A nanobody against the Hpt protein of Sediminispirochaeta

An oily patch surrounded by charges poses an awkward chemical problem: covering it sheds water from nonpolar groups, but can also strip water from charged ones that then need new partners. Our site on the Hpt protein from Sediminispirochaeta is such a surface, mostly helical, with leucines and a methionine among acidic and basic side chains.

The target sequence is: MRCMETIIHFDAAESALRLDRETLLMLLDAFFSTREDYIKPIKGAIESRDAEALRSEAHRLKGAANNLRVTKIGTLAQTLEKSSSDADPSLLLSTLEQIEVSFSAGEKELSVLKSEV

The starting nanobody is: QVQLVESGGGLVQAGDSLRLSCAASGLTISTYSMGWFRQAPGREREFVASITRSGITFYGTDSVKGRFAISRDNAKNTMYLQMNSLKPEDTAVYYCAASRRISRGGYKFYWGQGTQVTVSS

Predicted starting complex, target first:
């Protein structure tokens, strides 16, 4: 199993958003703490075979993640977005599982970032 | 016990103004960076504005900048968001947040429970 891929590209986000560290940490905390606002609608769309809803929800996650330079999640969300009409539901659910794992890994990284002086 | 309590939300018409308050208890806001976030149904929680301990401000989007103003009154232990020229797209639950660096152990974060703002056309 591949591990240790960086989830939060903090320096890139800081440069791109031009925010101080405390504000950027607030944004990241909001993103990770409300993960179910993304996961639940995506899962529901896959299970109901609603390709239009899946595309829309995946696009929303992609935009939010990429804006914060959480690019692994953004890339996975793009995969869901592009595959929404054509892919087997089991493949879509496997991609969502990777998103959930990436959220969990990112939460650990955020905890470390919050503990740095 | 730390508590952040938002108030001042409600139903208004497009073009109206509102001022939101975030009253803190159990913490002294003068040592915190403070922020406002909002979340509409089916949308992600969006950064609106923040203010540092020294009063430097940041704003999320161009549509917010120039219409909204964040401020703090350390004597009253309260942060404000003045919202002018409100639009239906500003409809959301508004949350206040507080964050500070501590010398050992990283950062402390607190969130309020939210106050509803509804802007009708």
């Amino acid at each position: 199993m591949r591990c240790m891929e960086t989830i939060i590209h903090f320096d890139a986000a800081e440069s791109a958003l031009r925010l101080d560290r405390e504000t950027l940490l607030m944004l990241l905390d909001a993103f990770f703490s409300t993960r179910e606002d993304y996961i639940k609608p995506i899962k529901g769309a896959i299970e109901s075979r609603d390709a239009e809803a899946l595309r829309s929800e995946a696009h929303r996650l992609k935009g939010a993640a990429n804006n914060l330079r959480v690019t692994k999640i953004g890339t996975l969300a793009q995969t869901l977005e592009k595959s929404s009409s054509d892919a087997d539901p089991s493949l879509l659910l496997s991609t969502l599982e990777q998103i959930e794992v990436s959220f969990s890994a990112g939460e650990k990284e955020l905890s470390v970032l919050k503990s740095e002086v | 016990q730390v508590q952040l309590v938002e108030s001042g939300g409600g139903l208004v018409q497009a073009g109206d103004s509102l001022r939101l308050s975030c009253a803190a208890s159990g913490l002294t806001i003068s040592t915190y960076s403070m922020g406002w976030f909002r979340q509409a149904p089916g949308r992600e929680r969006e950064f609106v504005a923040s203010i540092t301990r020294s009063g430097i401000t940041f704003y999320g989007t161009d549509s917010v900048k120039g219409r909204f103003a964040i401020s703090r009154d350390n004597a009253k232990n309260t942060m404000y968001l003045q919202m002018n020229s409100l639009k239906p797209e500003d409809t959301a639950v508004y949350y206040c947040a507080a964050s500070r660096r501590i010398s050992r152990g990283g950062y402390k974060f607190y969130w309020g429970q939210g106050t509803q703002v509804t802007v009708s056309s």

Every structure here is computed, and every gain, loss or unchanged result is likewise an estimate rather than a measurement. Residues are numbered sequentially along each chain, not by an antibody scheme.

At the outset, the nanobody's framework residues Phe37 and Phe47 together cover the target's Thr23, Met26, Leu27 and Ala30. CDR1 meets the target's Glu22, CDR2 lies over Leu19, Asp20 and Thr23, and CDR3 stretches from Met26 to the C-terminal residues. Each variant carries replacements in the nanobody and is compared with the parent, meaning the best design so far.

1. Ser99Leu, in CDR3, is predicted to boost binding. Serine rests against the target's Met26 alone, whereas leucine also reaches Glu22, and the binder's Phe109 gains contact with the target's Asp29. A nonpolar side chain plausibly makes a better neighbour for methionine than a hydroxyl does. This variant becomes the parent.

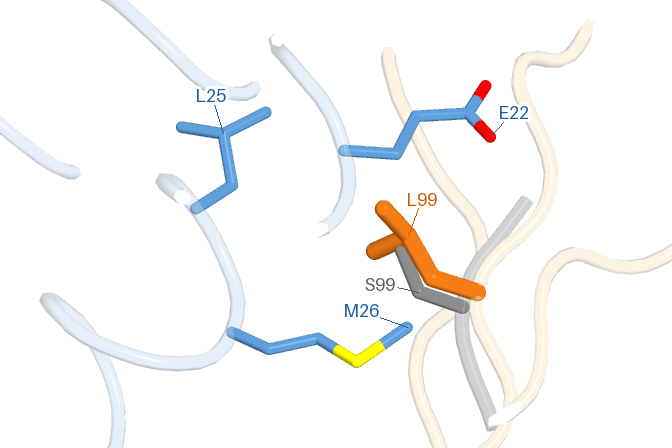
Ser99Leu beside the target's Glu22, Leu25 and Met26, with the old side chain gray, the new one orange and target residues blue. The close-ups each come from a single predicted structure, whose polar contacts are dashed; the discussion ignores those that don't recur across predictions.

2. With Tyr107Arg, also in CDR3, predicted affinity is lower. Both residues touch the target's Leu25 and Lys114 and form a backbone hydrogen bond with Lys114. Arginine adds a salt bridge to Glu22 and a hydrogen bond to the Leu113 backbone, but it sits near the positive Arg21, and the binder's Ser33 loses its hydrogen bond to Glu22. In this parent the costs apparently outweigh the gains, so tyrosine stays.

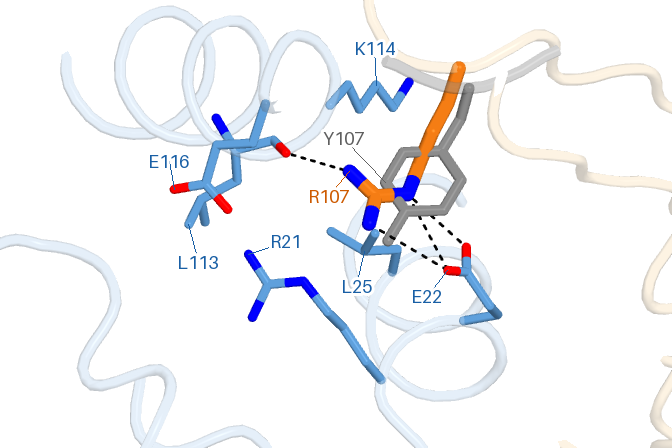
Tyr107Arg with the target's Arg21, Glu22, Leu25, Leu113 and Lys114.

3. Ser33Gly, in CDR1, is predicted to bind far worse. The parent's serine lies against the target's Glu22 and hydrogen-bonds to it, while the variant has no reliably modelled arrangement on the target. Glycine removes the side chain and frees the backbone, and either effect could matter. We keep the parent.

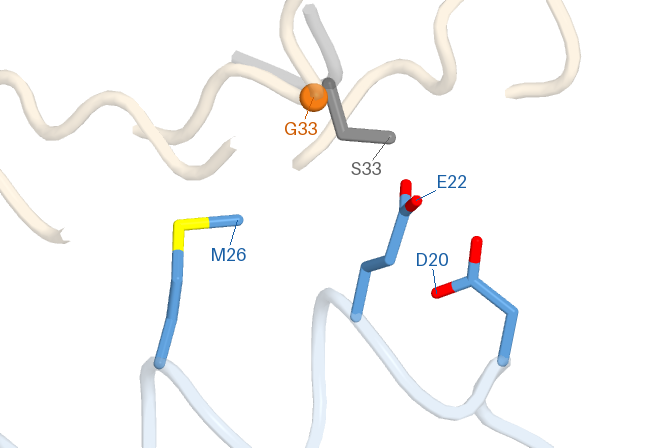
Ser33Gly near the target's Asp20, Glu22 and Met26.

4. Phe109Ile, in CDR3, is predicted to bind better. Isoleucine keeps the ring's contacts with the target's Met26 and Asp29 while giving up Lys114. The binder's Arg101 also no longer sits close to the target's Arg21. A more compact hydrophobic group may fit the helix better, and reduced repulsion may help. Ile109 joins Leu99 in the new parent.

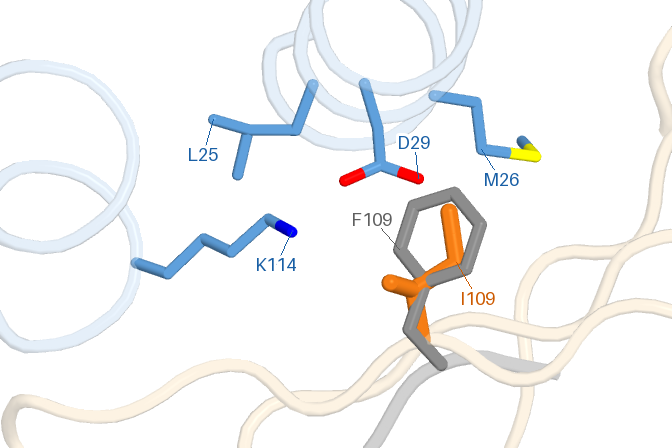
Phe109Ile with the target's Leu25, Met26, Asp29 and Lys114.

5. Together, Ser33Asp and Gly106Pro are predicted to diminish binding greatly, and no dependable complex emerges. Aspartate would put a negative charge where serine hydrogen-bonds to the target's Glu22. Proline would constrain CDR3 where glycine skims the target's Lys114 to Glu116. Either could be responsible, and neither is retained.

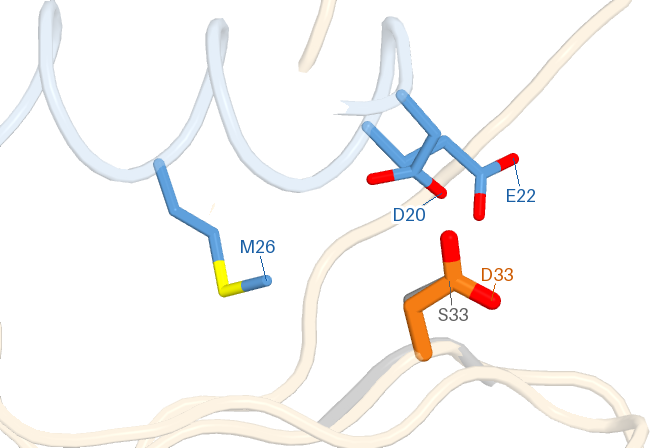
Ser33Asp near the target's Asp20, Glu22 and Met26, with the variant laid onto the earlier design's pose.

6. For Gly35Ser, in CDR1, predicted affinity is much lower. Both residues only graze the target's Met26, so the changes lie elsewhere. The binder's Phe47 gains the target's Leu19, but Ser33 stops resting on Glu22, Phe37 leaves Ala30, and Gln39 loses its hydrogen bond to Asp37. Even a small side chain here seems to disturb how the nanobody sits. Glycine stays.

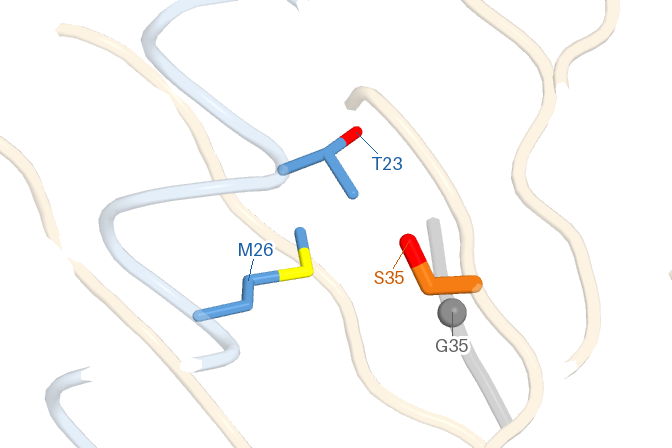
Gly35Ser near the target's Thr23 and Met26.

7. Ser33Gly, now in the parent carrying Ile109, is predicted to bind much worse. As before, the serine's contact with the target's Glu22 is removed and the nanobody cannot be placed with confidence. The preference for serine over glycine thus holds with either residue at position 109, and the parent is unchanged.

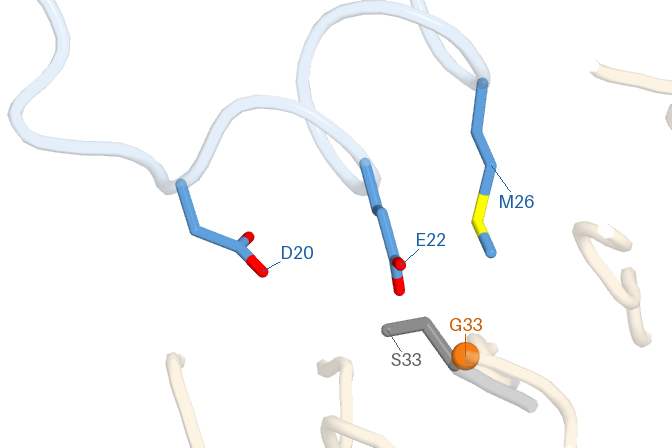
Ser33Gly with the target's Asp20, Glu22 and Met26.

8. Tyr107Glu is predicted to diminish binding sharply. Tyrosine lies against the target's Glu22, Leu25 and Lys114, whereas glutamate merely brushes Lys114 and Ser115 and lacks the backbone hydrogen bond. The binder's Ser33 also loses its hydrogen bond to Glu22, and Arg101 comes near the target's Arg21 again. An acid is probably repelled by Glu22 and covers leucine poorly. We set it aside.

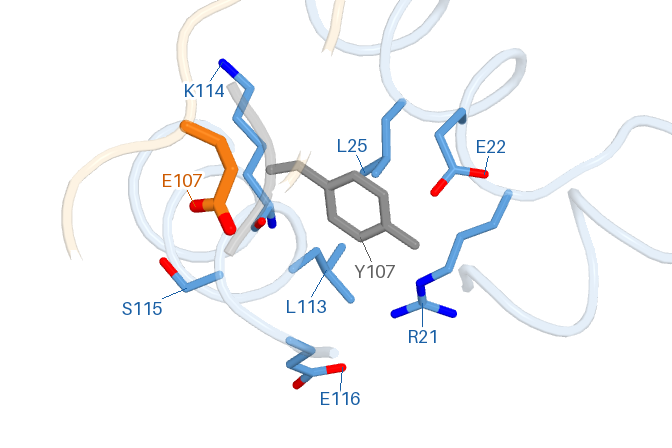
Tyr107Glu among the target's Arg21, Glu22, Leu25, Lys114 and Ser115.

9. The variant with Gly35Asp and Gly105Arg is predicted to bind far worse, and its placement is uncertain. In the parent, Gly35 lightly touches the target's Met26, and Gly105 in CDR3 passes along Lys114 to Val117. Both replacements add bulk and charge. The serine result makes position 35 a suspect, but we cannot separate the effects, and both glycines remain.

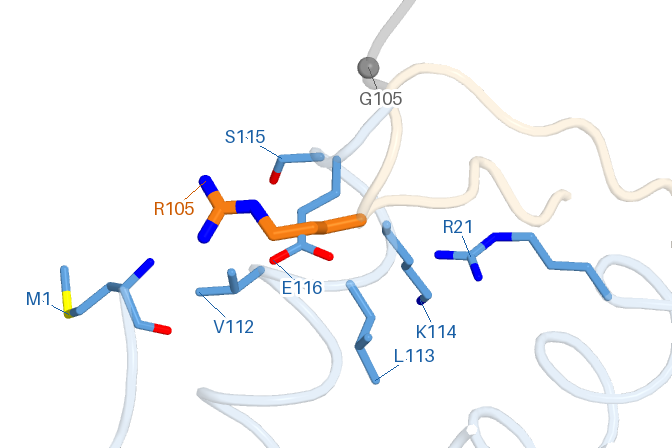
Gly105Arg near the target's Arg21 and Val112 to Glu116, with the variant laid onto the earlier design's pose.

10. Ser50Thr, in CDR2, lowers predicted affinity. Threonine still touches the target's Thr23 but does not make serine's hydrogen bond to it. The binder's Phe47 loses contact with Thr23, Ser33 with Glu22 and Arg45 with Ala30, while Arg101 approaches the target's Arg21. The added methyl group may turn the hydroxyl away and nudge its neighbours. Serine is kept.

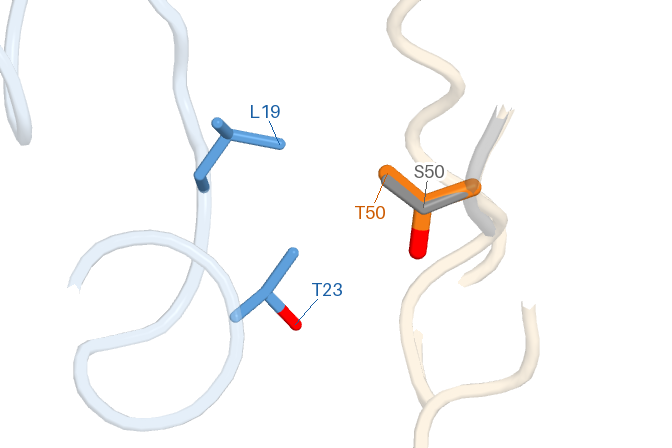
Ser50Thr with the target's Leu19 and Thr23, the old binder laid onto the new pose.

11. Combining Leu99Ile with Tyr107Thr gives a far lower predicted affinity and no trustworthy model of the complex. In this parent, both original residues rest on the target's Glu22 and Leu25, with leucine also covering Met26 and tyrosine Lys114. Threonine may be too short to span tyrosine's contacts, but isoleucine's contribution is unknown. Neither goes forward.

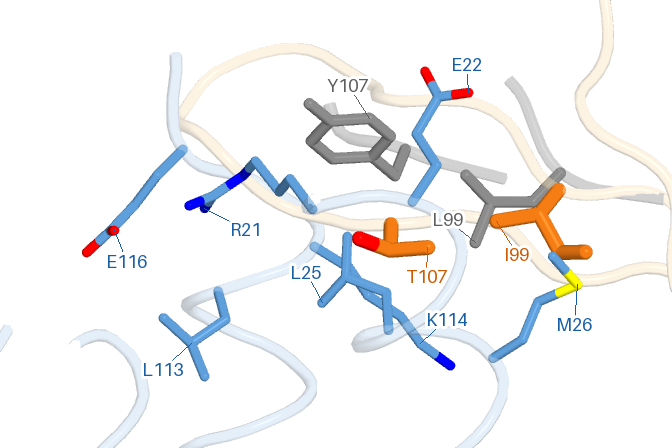
Tyr107Thr and Leu99Ile near the target's Glu22, Leu25, Met26 and Lys114, with the variant laid onto the earlier design's pose.

12. Ser33Ile with Phe58Trp is predicted to bind much worse, and the model settles on no convincing arrangement. Isoleucine offers the target's Glu22 bulk without a hydroxyl. Tryptophan enlarges the CDR2 ring that lies on the target's Leu19 and Asp20. Losing Ser33 could be sufficient, so we learn little about tryptophan. The parent stands.

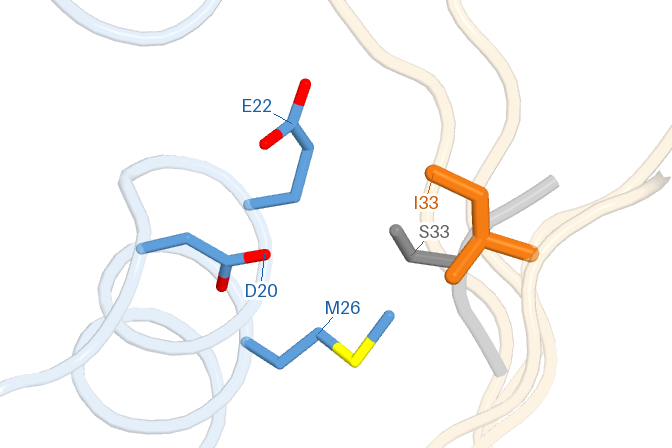
Ser33Ile near the target's Asp20, Glu22 and Met26.

13. Gly35Gln is predicted to diminish binding severely. Glycine's slight contact with the target's Met26 gives way to a complex that cannot be modelled reliably. Taken with the serine result, this suggests little room for a side chain, at least a polar one. Glycine is retained.

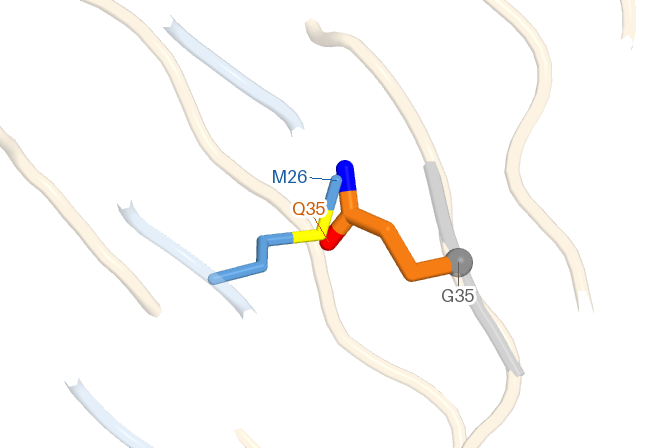
Gly35Gln beside the target's Met26, with the variant laid onto the earlier design's pose.

14. Leu99Val and Tyr107Arg together are predicted to boost binding. Valine keeps the target's Glu22 and Met26 but releases Leu25, which the binder's Ile109 picks up. Arginine forms a salt bridge with Glu22, keeps the backbone bond to Lys114 and hydrogen-bonds to the Glu116 backbone. As in variant 2, it lies near Arg21, and Ser33 loses its hydrogen bond. Positions 99 and 109 both differ from that variant, so smaller neighbours may accommodate arginine better, or valine may supply the gain itself. Both replacements enter the parent.

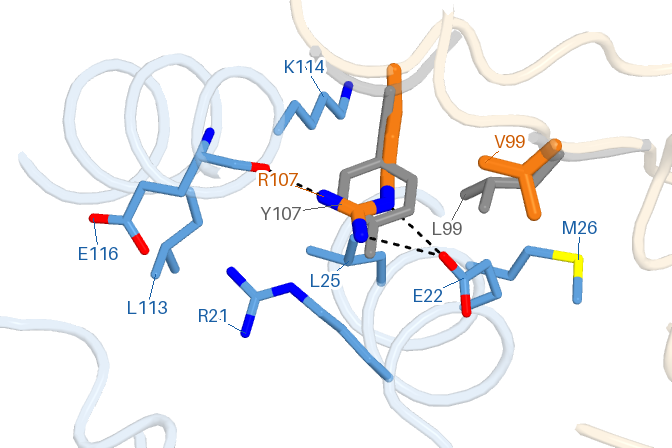
Tyr107Arg and Leu99Val with the target's Arg21, Glu22, Leu25, Met26, Lys114 and Glu116.

15. Thr31Asp with Phe58Tyr leaves predicted affinity about the same. Position 31, in CDR1, makes no lasting contact with the target as either residue. Tyrosine lies on the target's Leu19 and Asp20 just as phenylalanine does, with no new hydrogen bond from its hydroxyl. The unchanged contacts fit the result, and we keep the parent.

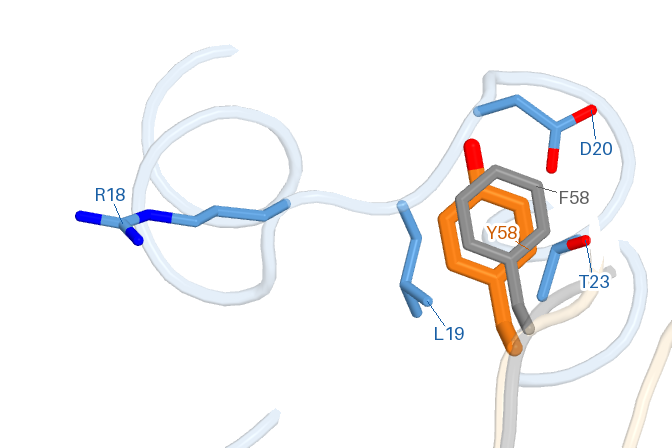
Phe58Tyr with the target's Arg18, Leu19, Asp20 and Thr23.

16. Ile109Ser is predicted to bind far worse. Isoleucine now touches the target's Leu25, Met26, Asp29 and Lys114, and serine holds none of them steadily. The nanobody shifts: its Phe37 leaves Leu27 and Ala30, its Gln39 loses the bond to Asp37, and its Arg101 nears Arg21. Hydrophobic bulk here seems to steady the wider interface, so isoleucine stays.

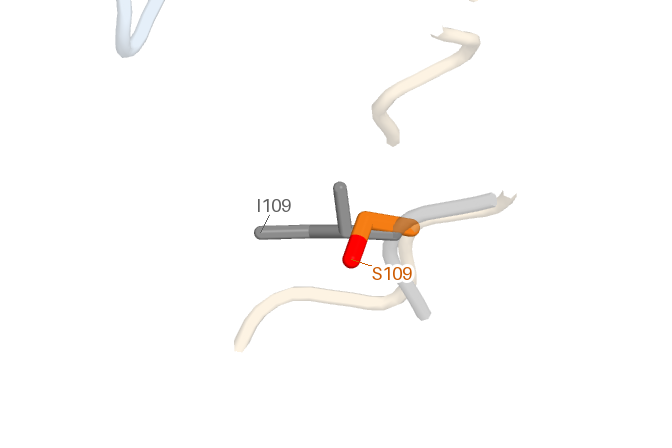
Ile109Ser, with the old binder laid onto the new pose and no target residue close enough to draw.

17. With Gly106Gln, predicted affinity is much lower. Glycine only skims the target's Lys114 and Ser115, yet with glutamine the nanobody sits differently and this position has no stable contact. Such slight contacts do not explain the loss; the loop may need a backbone shape that glycine adopts easily. The parent is unchanged.

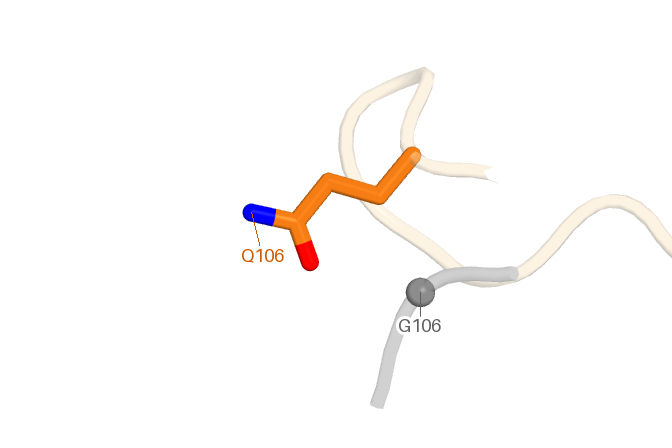
Gly106Gln, with the old binder laid onto the new pose and no target residue near enough to show.

18. Tyr32Asn with Phe58Tyr is predicted to bind better. Neither residue at position 32, in CDR1, touches the target steadily, and Tyr58 keeps the contacts with the target's Leu19 and Asp20. The changes gather around the target's Glu22: the binder's Ser33 regains its hydrogen bond, Arg101 forms a salt bridge, and Arg107 lies against it while leaving Leu25. Variant 15 hints that Asn32 is responsible, acting indirectly, but neither replacement is tested alone. Both are carried forward.

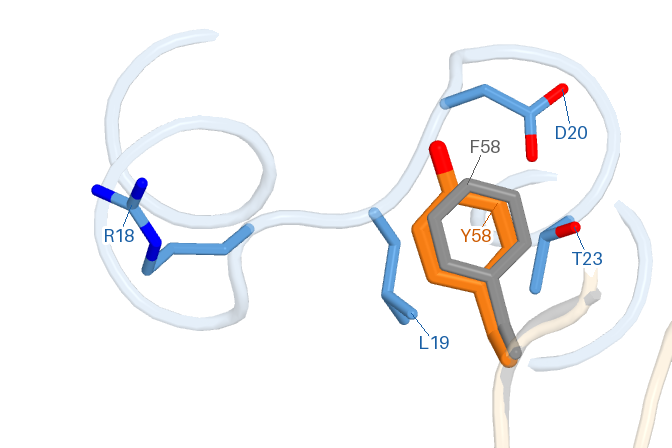
Phe58Tyr beside the target's Arg18, Leu19, Asp20 and Thr23.

Variant 18 is the best design overall, predicted to bind far better than the start, with a confidently modelled interface. Its net replacements are Tyr32Asn, Phe58Tyr, Ser99Val, Tyr107Arg and Phe109Ile.

The final sequence is: QVQLVESGGGLVQAGDSLRLSCAASGLTISTNSMGWFRQAPGREREFVASITRSGITYYGTDSVKGRFAISRDNAKNTMYLQMNSLKPEDTAVYYCAAVRRISRGGRKIYWGQGTQVTVSS

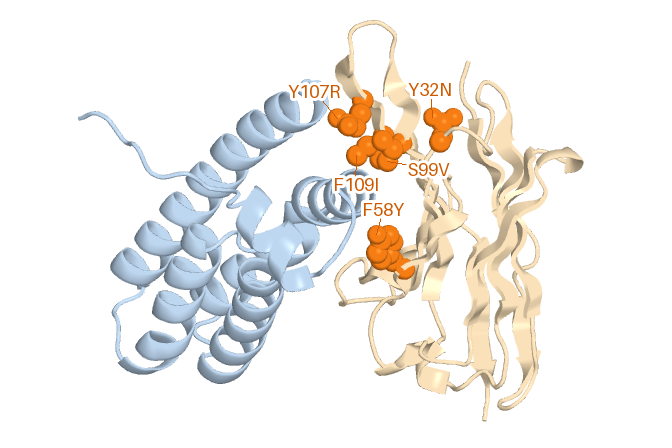
The final complex, with the target pale blue, the binder pale orange and side chains that differ from the start as orange spheres.

So what does this target want? The predictions favor compact hydrophobic side chains over its Leu25 and Met26, here the binder's Val99 and Ile109, beside the framework rings Phe37 and Phe47. They favor hydrogen-bond donors and positive charge around the target's Glu22, supplied by Ser33, Arg101 and Arg107, although Arg107 appears in an improved design only alongside Val99 and Ile109. The binder's Ser50 suits the target's Thr23, and either phenylalanine or tyrosine at 58 covers Leu19 and Asp20. The framework's polar links from Gln39 to the target's Asp37, Glu44 to Arg60 and Trp111 to Asp29 are present at start and finish, though never varied directly.

The predictions disfavor removing the side chain at binder position 33, branching it at 50, putting an acid at 107 or shrinking 109 to serine. They also favor keeping glycine at 35 and 106, where residues that hardly touch the target appear to matter for how the nanobody sits.